The target, a Mut7-C RNAse domain-containing protein from a Candidatus Bathyarchaeota archaeon: MVRRFLLDGMLGALSRWLRILGFDTLYYVDKDDEELILEAKATGRVLVTRDVELHKRATKHGLKSFLIDSDDTMEQLNEITTKLELNLEPKNTKCPKCNGELRPIEKELVRGFVPPESYEVFNEFWKCEACGAVYWKGSHWDKIQETLNLIDSS

The starting design, an 82-residue minibinder: QNITLEEFLEEYKEFKAQAIEAAENEDIEELEELAEEFSDLAFYAMFILDDLNLDDEDWDEFSWASNELDSRFLYYIRELSQ

Predicted structure:
Amino acid sequence: MVRRFLLDGMLGALSRWLRILGFDTLYYVDKDDEELILEAKATGRVLVTRDVELHKRATKHGLKSFLIDSDDTMEQLNEITTKLELNLEPKNTKCPKCNGELRPIEKELVRGFVPPESYEVFNEFWKCEACGAVYWKGSHWDKIQETLNLIDSS
Amino acid sequence: QNITLEEFLEEYKEFKAQAIEAAENEDIEELEELAEEFSDLAFYAMFILDDLNLDDEDWDEFSWASNELDSRFLYYIRELSQ
């Protein structure tokens, strides 16, 4: 079953991680509880929240809801990936910034859109179809792998 | 360790000055140490700043600084290792 998520405004960093893992993840800073419940119902997404009352209301409506206990992002990520048995493989398929689709882009087309040193050092790039952000496998990619390995070994 | 965008950009400027100096001194070991320290800071900062709900312009400023310097370290190390 492909998991899709809807996160409340307290879980910005977690939303970025879920997108890095390739999951379609909606994140809203300023939607109230009723708006979030309606969105979860309309889309069938798993609602993810630290708000006990929102979780109870979503459950009462028969929605899939996941209550996060921790305020630490790595503990949050460990909690949700373990309980929902999510694949911990990072992917360049979802934009961590906006949830748009990432596609490979020819290196020559990113000239002027990335720092010159990035263009000089790297040869593979991905671009978000929605917001236009450009990504590559730099040191952040290595840190992502290290972090996920620590979670997997715990 | 909490960090604001302003504090991160100050750290970026300090790391960049140190990177340029280390490159001028052809000090590859210092460049490698600085690169790892900055990479850890930037990775940590990305998640702390996300909780602050920065607008697109602020995120772009963070991302550009982080990526520019990360790649600058790699570039210097590559050029000095040839």

The site combined nonpolar patches on the target (Ala13, Trp17 and Ile144; Pro115, Val121 and Phe122) with polar residues such as Arg16, Lys97, Ser139 and Lys143. The binder met it mainly through its second and third helices. All structures and binding outcomes here were computed, not measured.

## Round 1: F47T + W64I

With F47T + W64I in place, the binder was predicted to underperform the starting design. Binder Phe47 had rested against target Ala13 and Trp17, and binder Trp64 against target Pro115. Neither smaller replacement kept a steady contact, and binder Glu68 also left Pro115. Lost aromatic packing was the likely cause.

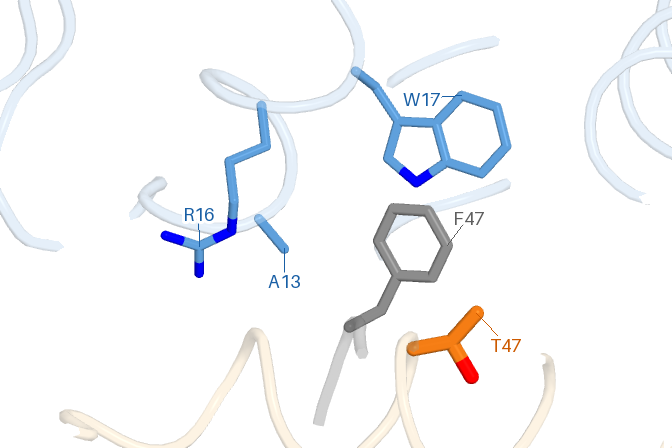
F47T beside target Ala13, Arg16 and Trp17, with the old side chain gray, the new one orange and target residues blue. The close-ups each come from a single predicted structure, whose polar contacts are dashed; the text counts only contacts that most of the models share.

## Round 2: E36R + S39E

With E36R + S39E installed, the design was modelled as a far inferior binder. On helix 2, Glu36 had formed a salt bridge with target Lys143, and Ser39 a hydrogen bond with target Ser139. The variant could not be placed reliably. Arginine may have repelled the lysine, while glutamate may have been unable to reproduce serine's short hydrogen bond.

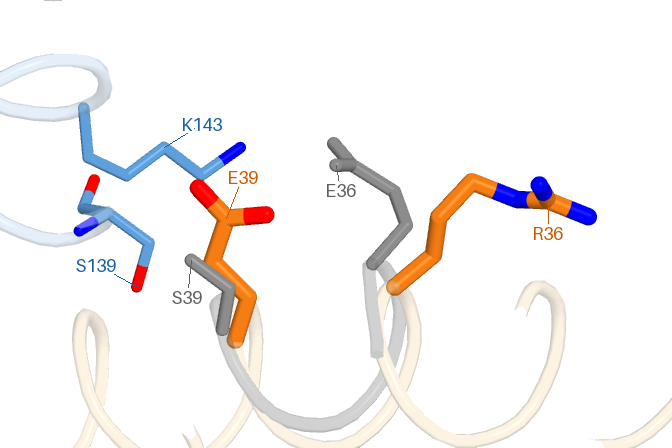
S39E and E36R with target Ser139 and Lys143.

## Round 3: S71R + R78K

Introduced into this binder, S71R + R78K was a large setback for predicted binding. On helix 3, Ser71 had nestled against target Glu117 and Ser118, hydrogen-bonding to the latter, and Arg78 had bonded to the backbone of target Glu120. No dependable complex emerged, perhaps because arginine needed more room than serine had occupied.

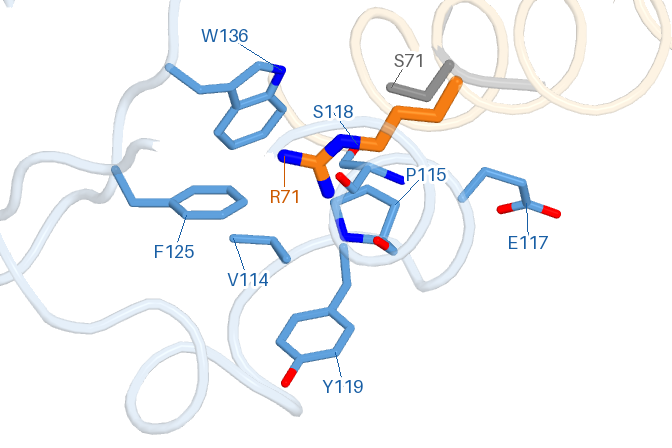
S71R laid onto the earlier design's pose, among target Pro115, Glu117, Ser118 and Trp136.

## Round 4: L5F + W59F + W64K + D70E

Here L5F + W59F + W64K + D70E sharply lowered predicted binding. Binder Leu5 had made no lasting target contact, but binder Trp59 and Trp64 had covered target Arg16 and Pro115, respectively. Binder Asp70 had hydrogen-bonded to both the backbone and side chain of target Ser139. With several contact residues changed and the resulting pose uncertain, no single mutation could be blamed.

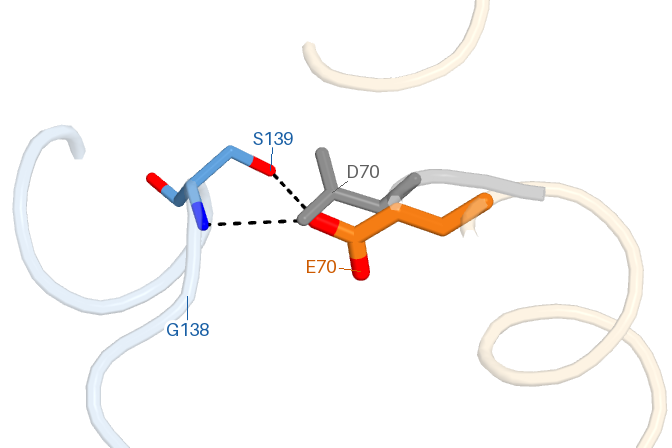
D70E next to target Gly138 and Ser139.

## Round 5: A42K + D60N

What A42K + D60N did was greatly reduce computed binding. Binder Ala42 had no stable partner on the target, whereas binder Asp60 had paired with target Lys97. Asparagine removed the charge behind that salt bridge, a plausible cost, though the variant's placement was too doubtful to confirm it.

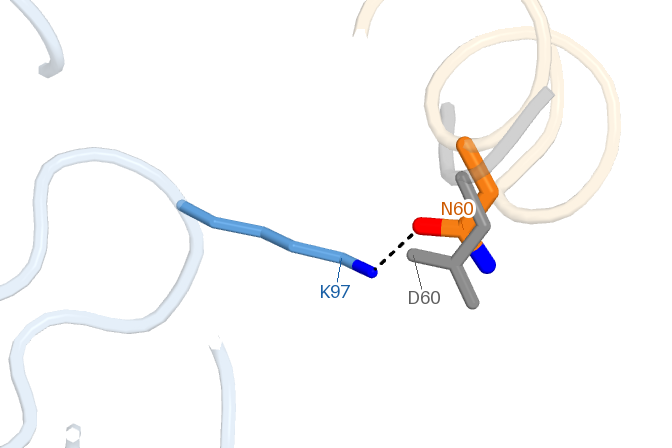
D60N with target Lys97.

## Round 6: E68Y + D70A

With E68Y + D70A in place, the binder was expected to fall far below the running best. Binder Glu68 had leaned on target Pro115, close to the like charge of target Glu117. Removing that repulsion might have helped, but alanine could not replace binder Asp70's hydrogen bonds to target Ser139. The variant found no convincing position on the target.

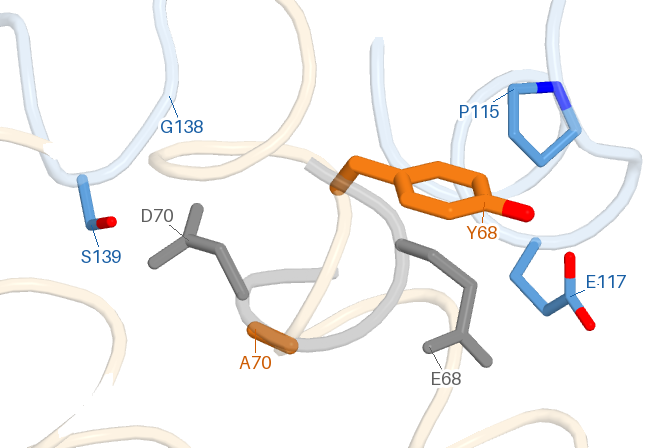
E68Y and D70A with target Pro115, Glu117, Gly138 and Ser139.

## Round 7: A42P + D60E

With A42P + D60E installed, the design was predicted to be an inferior binder. Binder Glu60 kept the salt bridge to target Lys97, and position 42 still made no steady contact. Further along helix 2, however, Met46 lost target Arg16 and Phe47 lost target Ala13. Proline interrupts helical hydrogen bonding and may have displaced these residues.

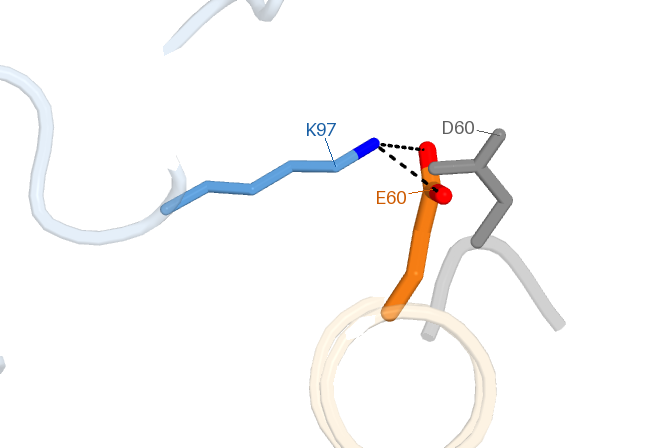
D60E with target Lys97.

## Round 8: N53Y + S71Y

Introduced together, N53Y + S71Y was a severe setback for modelled binding. Binder Asn53, in the loop between the contacting helices, had hydrogen-bonded to target Tyr27 and touched target Val29. No trustworthy pose showed what became of those contacts. As in round 3, a bulky replacement for binder Ser71 may have crowded target Glu117 and Ser118.

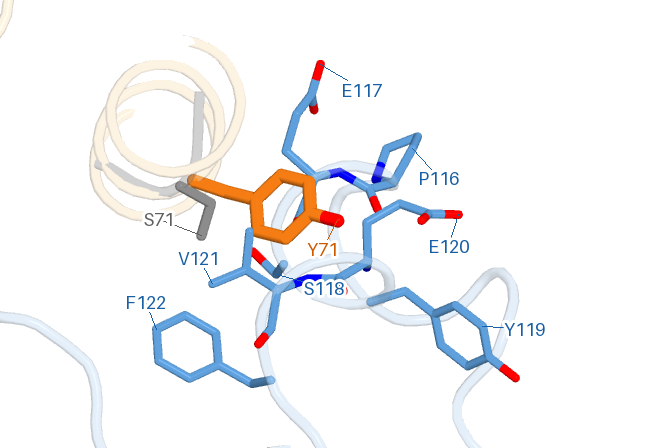
S71Y laid onto the earlier design's pose, along target Pro116 through Phe122.

## Round 9: D51L + D70M

Here D51L + D70M lowered predicted binding steeply, leaving the binder's position unresolved. Binder Asp51 had only grazed target Gly12 and Ala13, while binder Asp70 had held target Ser139. Both carboxylates became nonpolar side chains, and giving up the Ser139 hydrogen bonds was again a plausible contributor.

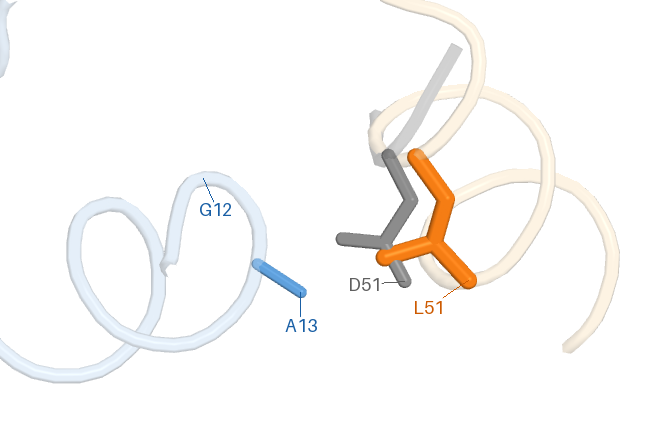
D51L laid onto the earlier design's pose, beside target Gly12 and Ala13.

## Round 10: D70Q + R72Y

What D70Q + R72Y did was boost predicted binding, and this variant replaced the starting design as the running best. Binder Gln70 kept a hydrogen bond to the side chain of target Ser139, though not to its backbone. Binder Tyr72 merely brushed target Glu117, where arginine had made a salt bridge.

Those local changes did not explain the gain, which may have come from shifts elsewhere. Binder Met46 and Phe47 gained backbone hydrogen bonds to target Arg16 and Trp17, and Phe47 traded target Ala13 for Ile20. Against that, binder Asp50 lost its salt bridge to target Arg16, and binder Arg78 its bond to target Glu120.

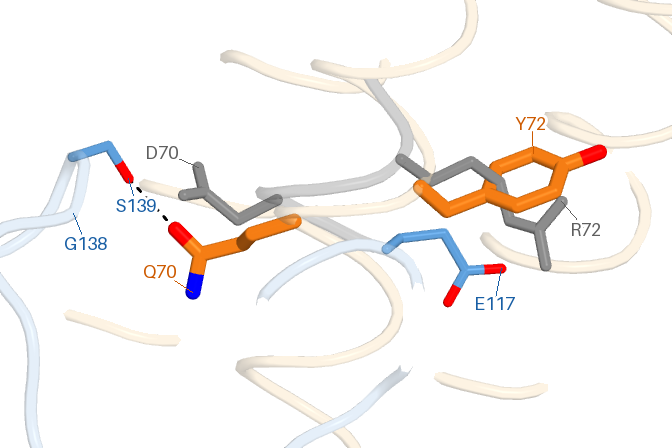
D70Q and R72Y with target Glu117, Gly138 and Ser139.

## Round 11: F47L + Q70F

With F47L + Q70F in place, the binder was predicted to trail the running best by a wide margin. Leucine removed the ring lying against target Trp17 and Ile20, and phenylalanine removed the amide bonded to target Ser139. Either loss could have mattered, and the complex was too uncertain to distinguish them.

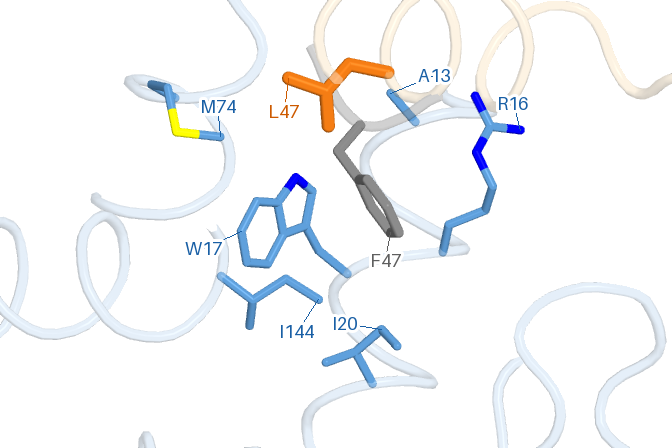
F47L laid onto the earlier design's pose, among target Ala13, Arg16, Trp17 and Ile20.

## Round 12: L49F + W64H

With L49F + W64H installed, the design was computed to be a much poorer binder, without a reliable pose. Binder Leu49 had only skimmed target Ala13 and Arg16, while binder Trp64 had covered target Val114 and Pro115. Histidine, smaller and more polar, probably suited that patch less well, although the added bulk at position 49 may also have hurt.

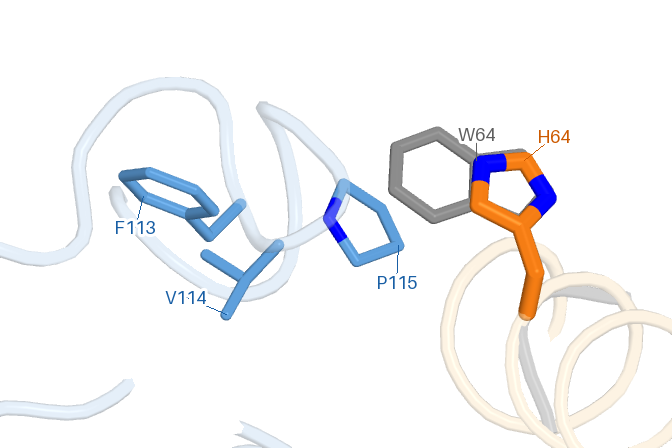
W64H laid onto the earlier design's pose, beside target Phe113, Val114 and Pro115.

## Round 13: S39A + M46Q + S71G + Y75L

Introduced into this binder, S39A + M46Q + S71G + Y75L was roughly neutral for predicted binding and was not kept. Binder Ala39 and Gly71 gave up hydrogen bonds to target Ser139 and Ser118. Binder Gln46 still lay against target Arg16 but without the backbone bond, and binder Leu75 reached target Val121 as well as Glu117 and Glu120.

Among other shifts, binder Asp50 regained its salt bridge to target Arg16, while binder Phe47 lost the contacts acquired in round 10. Gains and losses seemed to cancel.

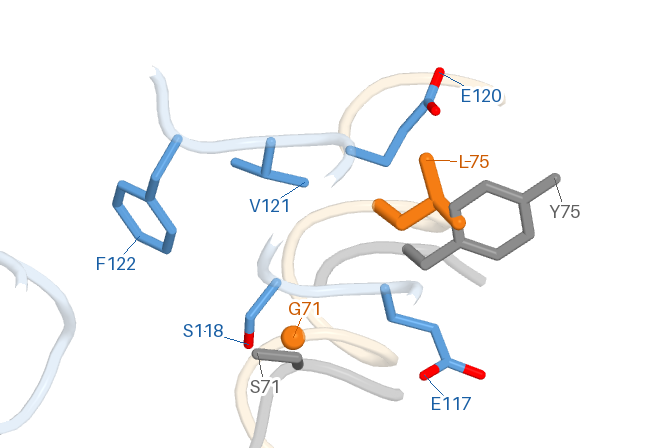
S71G and Y75L with target Glu117, Ser118, Glu120 and Val121.

## Round 14: S39A + Q70D + S71G + Y75L

Here S39A + Q70D + S71G + Y75L raised predicted binding and became the running best. Binder Ala39, Gly71 and Leu75 behaved as in round 13. The restored Asp70 sat against target Ser139 and again bonded to both its backbone and side chain. Binder Trp64 gained target Phe113, while binder Asp50 lost a bond to the backbone of target Gly12.

This design differed from the round 13 variant only in having Met46 and Asp70, so the advantage over it lay with one or both.

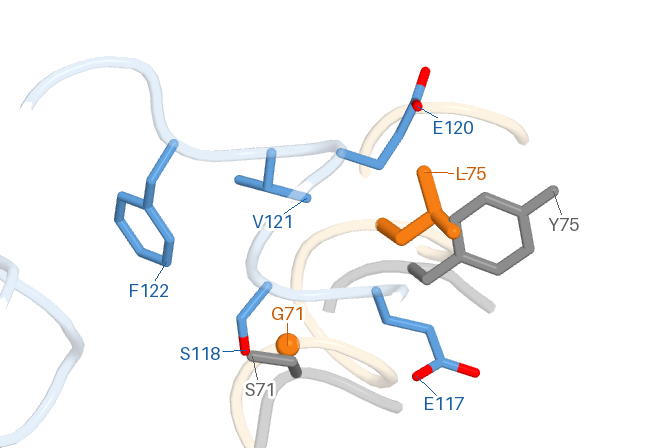
Y75L and S71G beside target Glu117, Ser118, Glu120, Val121 and Phe122.

## Round 15: A39L + F43Y

What A39L + F43Y did was leave modelled binding about as it was, so the running best stood. Binder Leu39 pressed against target Ser139, His140 and Lys143, a surface alanine had hardly reached. Binder Tyr43 kept the ring's contacts with target Trp17, Lys143 and Ile144, adding hydrogen bonds to target Thr147 and the Lys143 backbone. The extra contacts brought no clear benefit, possibly because taking a hydroxyl out of water has its own cost.

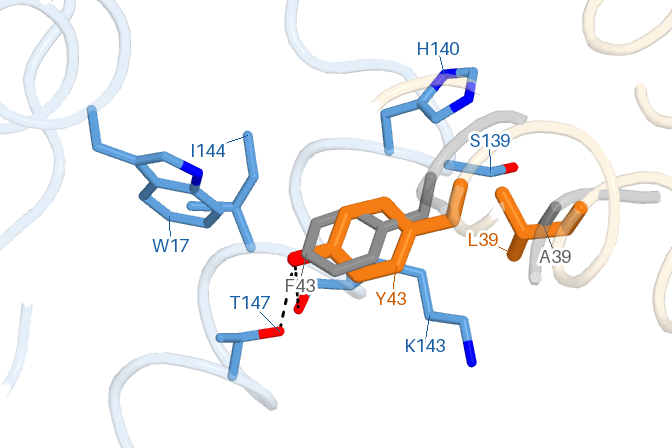
F43Y and A39L among target Trp17, Ser139, His140, Lys143, Ile144 and Thr147.

## Round 16: D50E + L74K

With D50E + L74K in place, the binder was predicted to outbind the running best, and both mutations were kept. Binder Asp50 had been left with only a glancing contact to target Met10. The longer glutamate lay against target Gly12, Ala13 and Arg16, forming a salt bridge with the arginine. Binder Lys74 preserved leucine's packing against target Val121 and Phe122 and added a hydrogen bond to target Ser139.

Binder Phe47 also gained target Ala13 and Arg16, and binder Asp51 bonded to the target Gly12 backbone, while binder Asp56 left target Lys97. Longer reach may have helped at both mutated positions, but neither was tested alone.

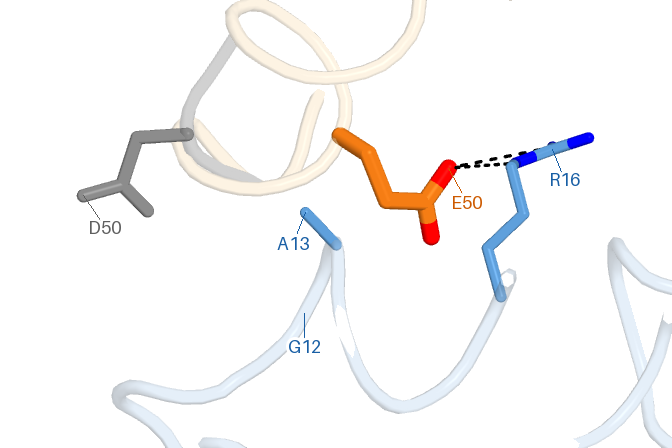
D50E with target Gly12, Ala13 and Arg16, the old binder laid onto the new pose.

## The overall best and what the target favored

The round 16 design was the overall best, with far better predicted binding than the start. It carried S39A + D50E + S71G + R72Y + L74K + Y75L.

Its sequence: QNITLEEFLEEYKEFKAQAIEAAENEDIEELEELAEEFADLAFYAMFILEDLNLDDEDWDEFSWASNELDGYFKLYIRELSQ

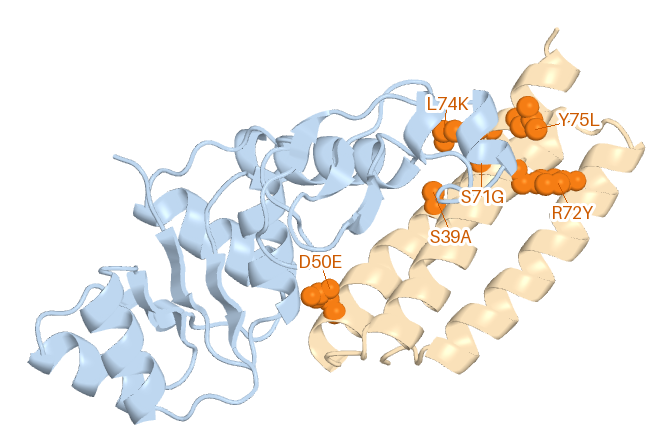
The whole final complex, with the target pale blue, the binder pale orange and side chains that differ from the start as orange spheres.

Every round combined mutations, so preferences at single positions remained inferences. On binder helix 2, the predictions favored aromatic rings at 43 and 47 against target Trp17, and acids at 36 and 40 facing target Lys143. Methionine at 46 and glutamate at 50 met target Arg16, and asparagine at loop position 53 met target Tyr27.

On helix 3, they favored an acid at 60 for target Lys97 and tryptophans at 59 and 64 for target Arg16 and Pro115. Position 70 called for a hydrogen-bonding partner for target Ser139: aspartate and glutamine both appeared in improved designs, whereas glutamate appeared only in a much poorer one. The best design also had tyrosine at 72 against target Glu117, with lysine at 74 and leucine at 75 against target Val121.

The predictions argued against nonpolar residues at binder position 70, bulky replacements for serine or glycine at 71, smaller side chains at 47 or 64, proline within helix 2, and a positive charge facing target Lys143. Added contacts alone did not guarantee better predicted binding.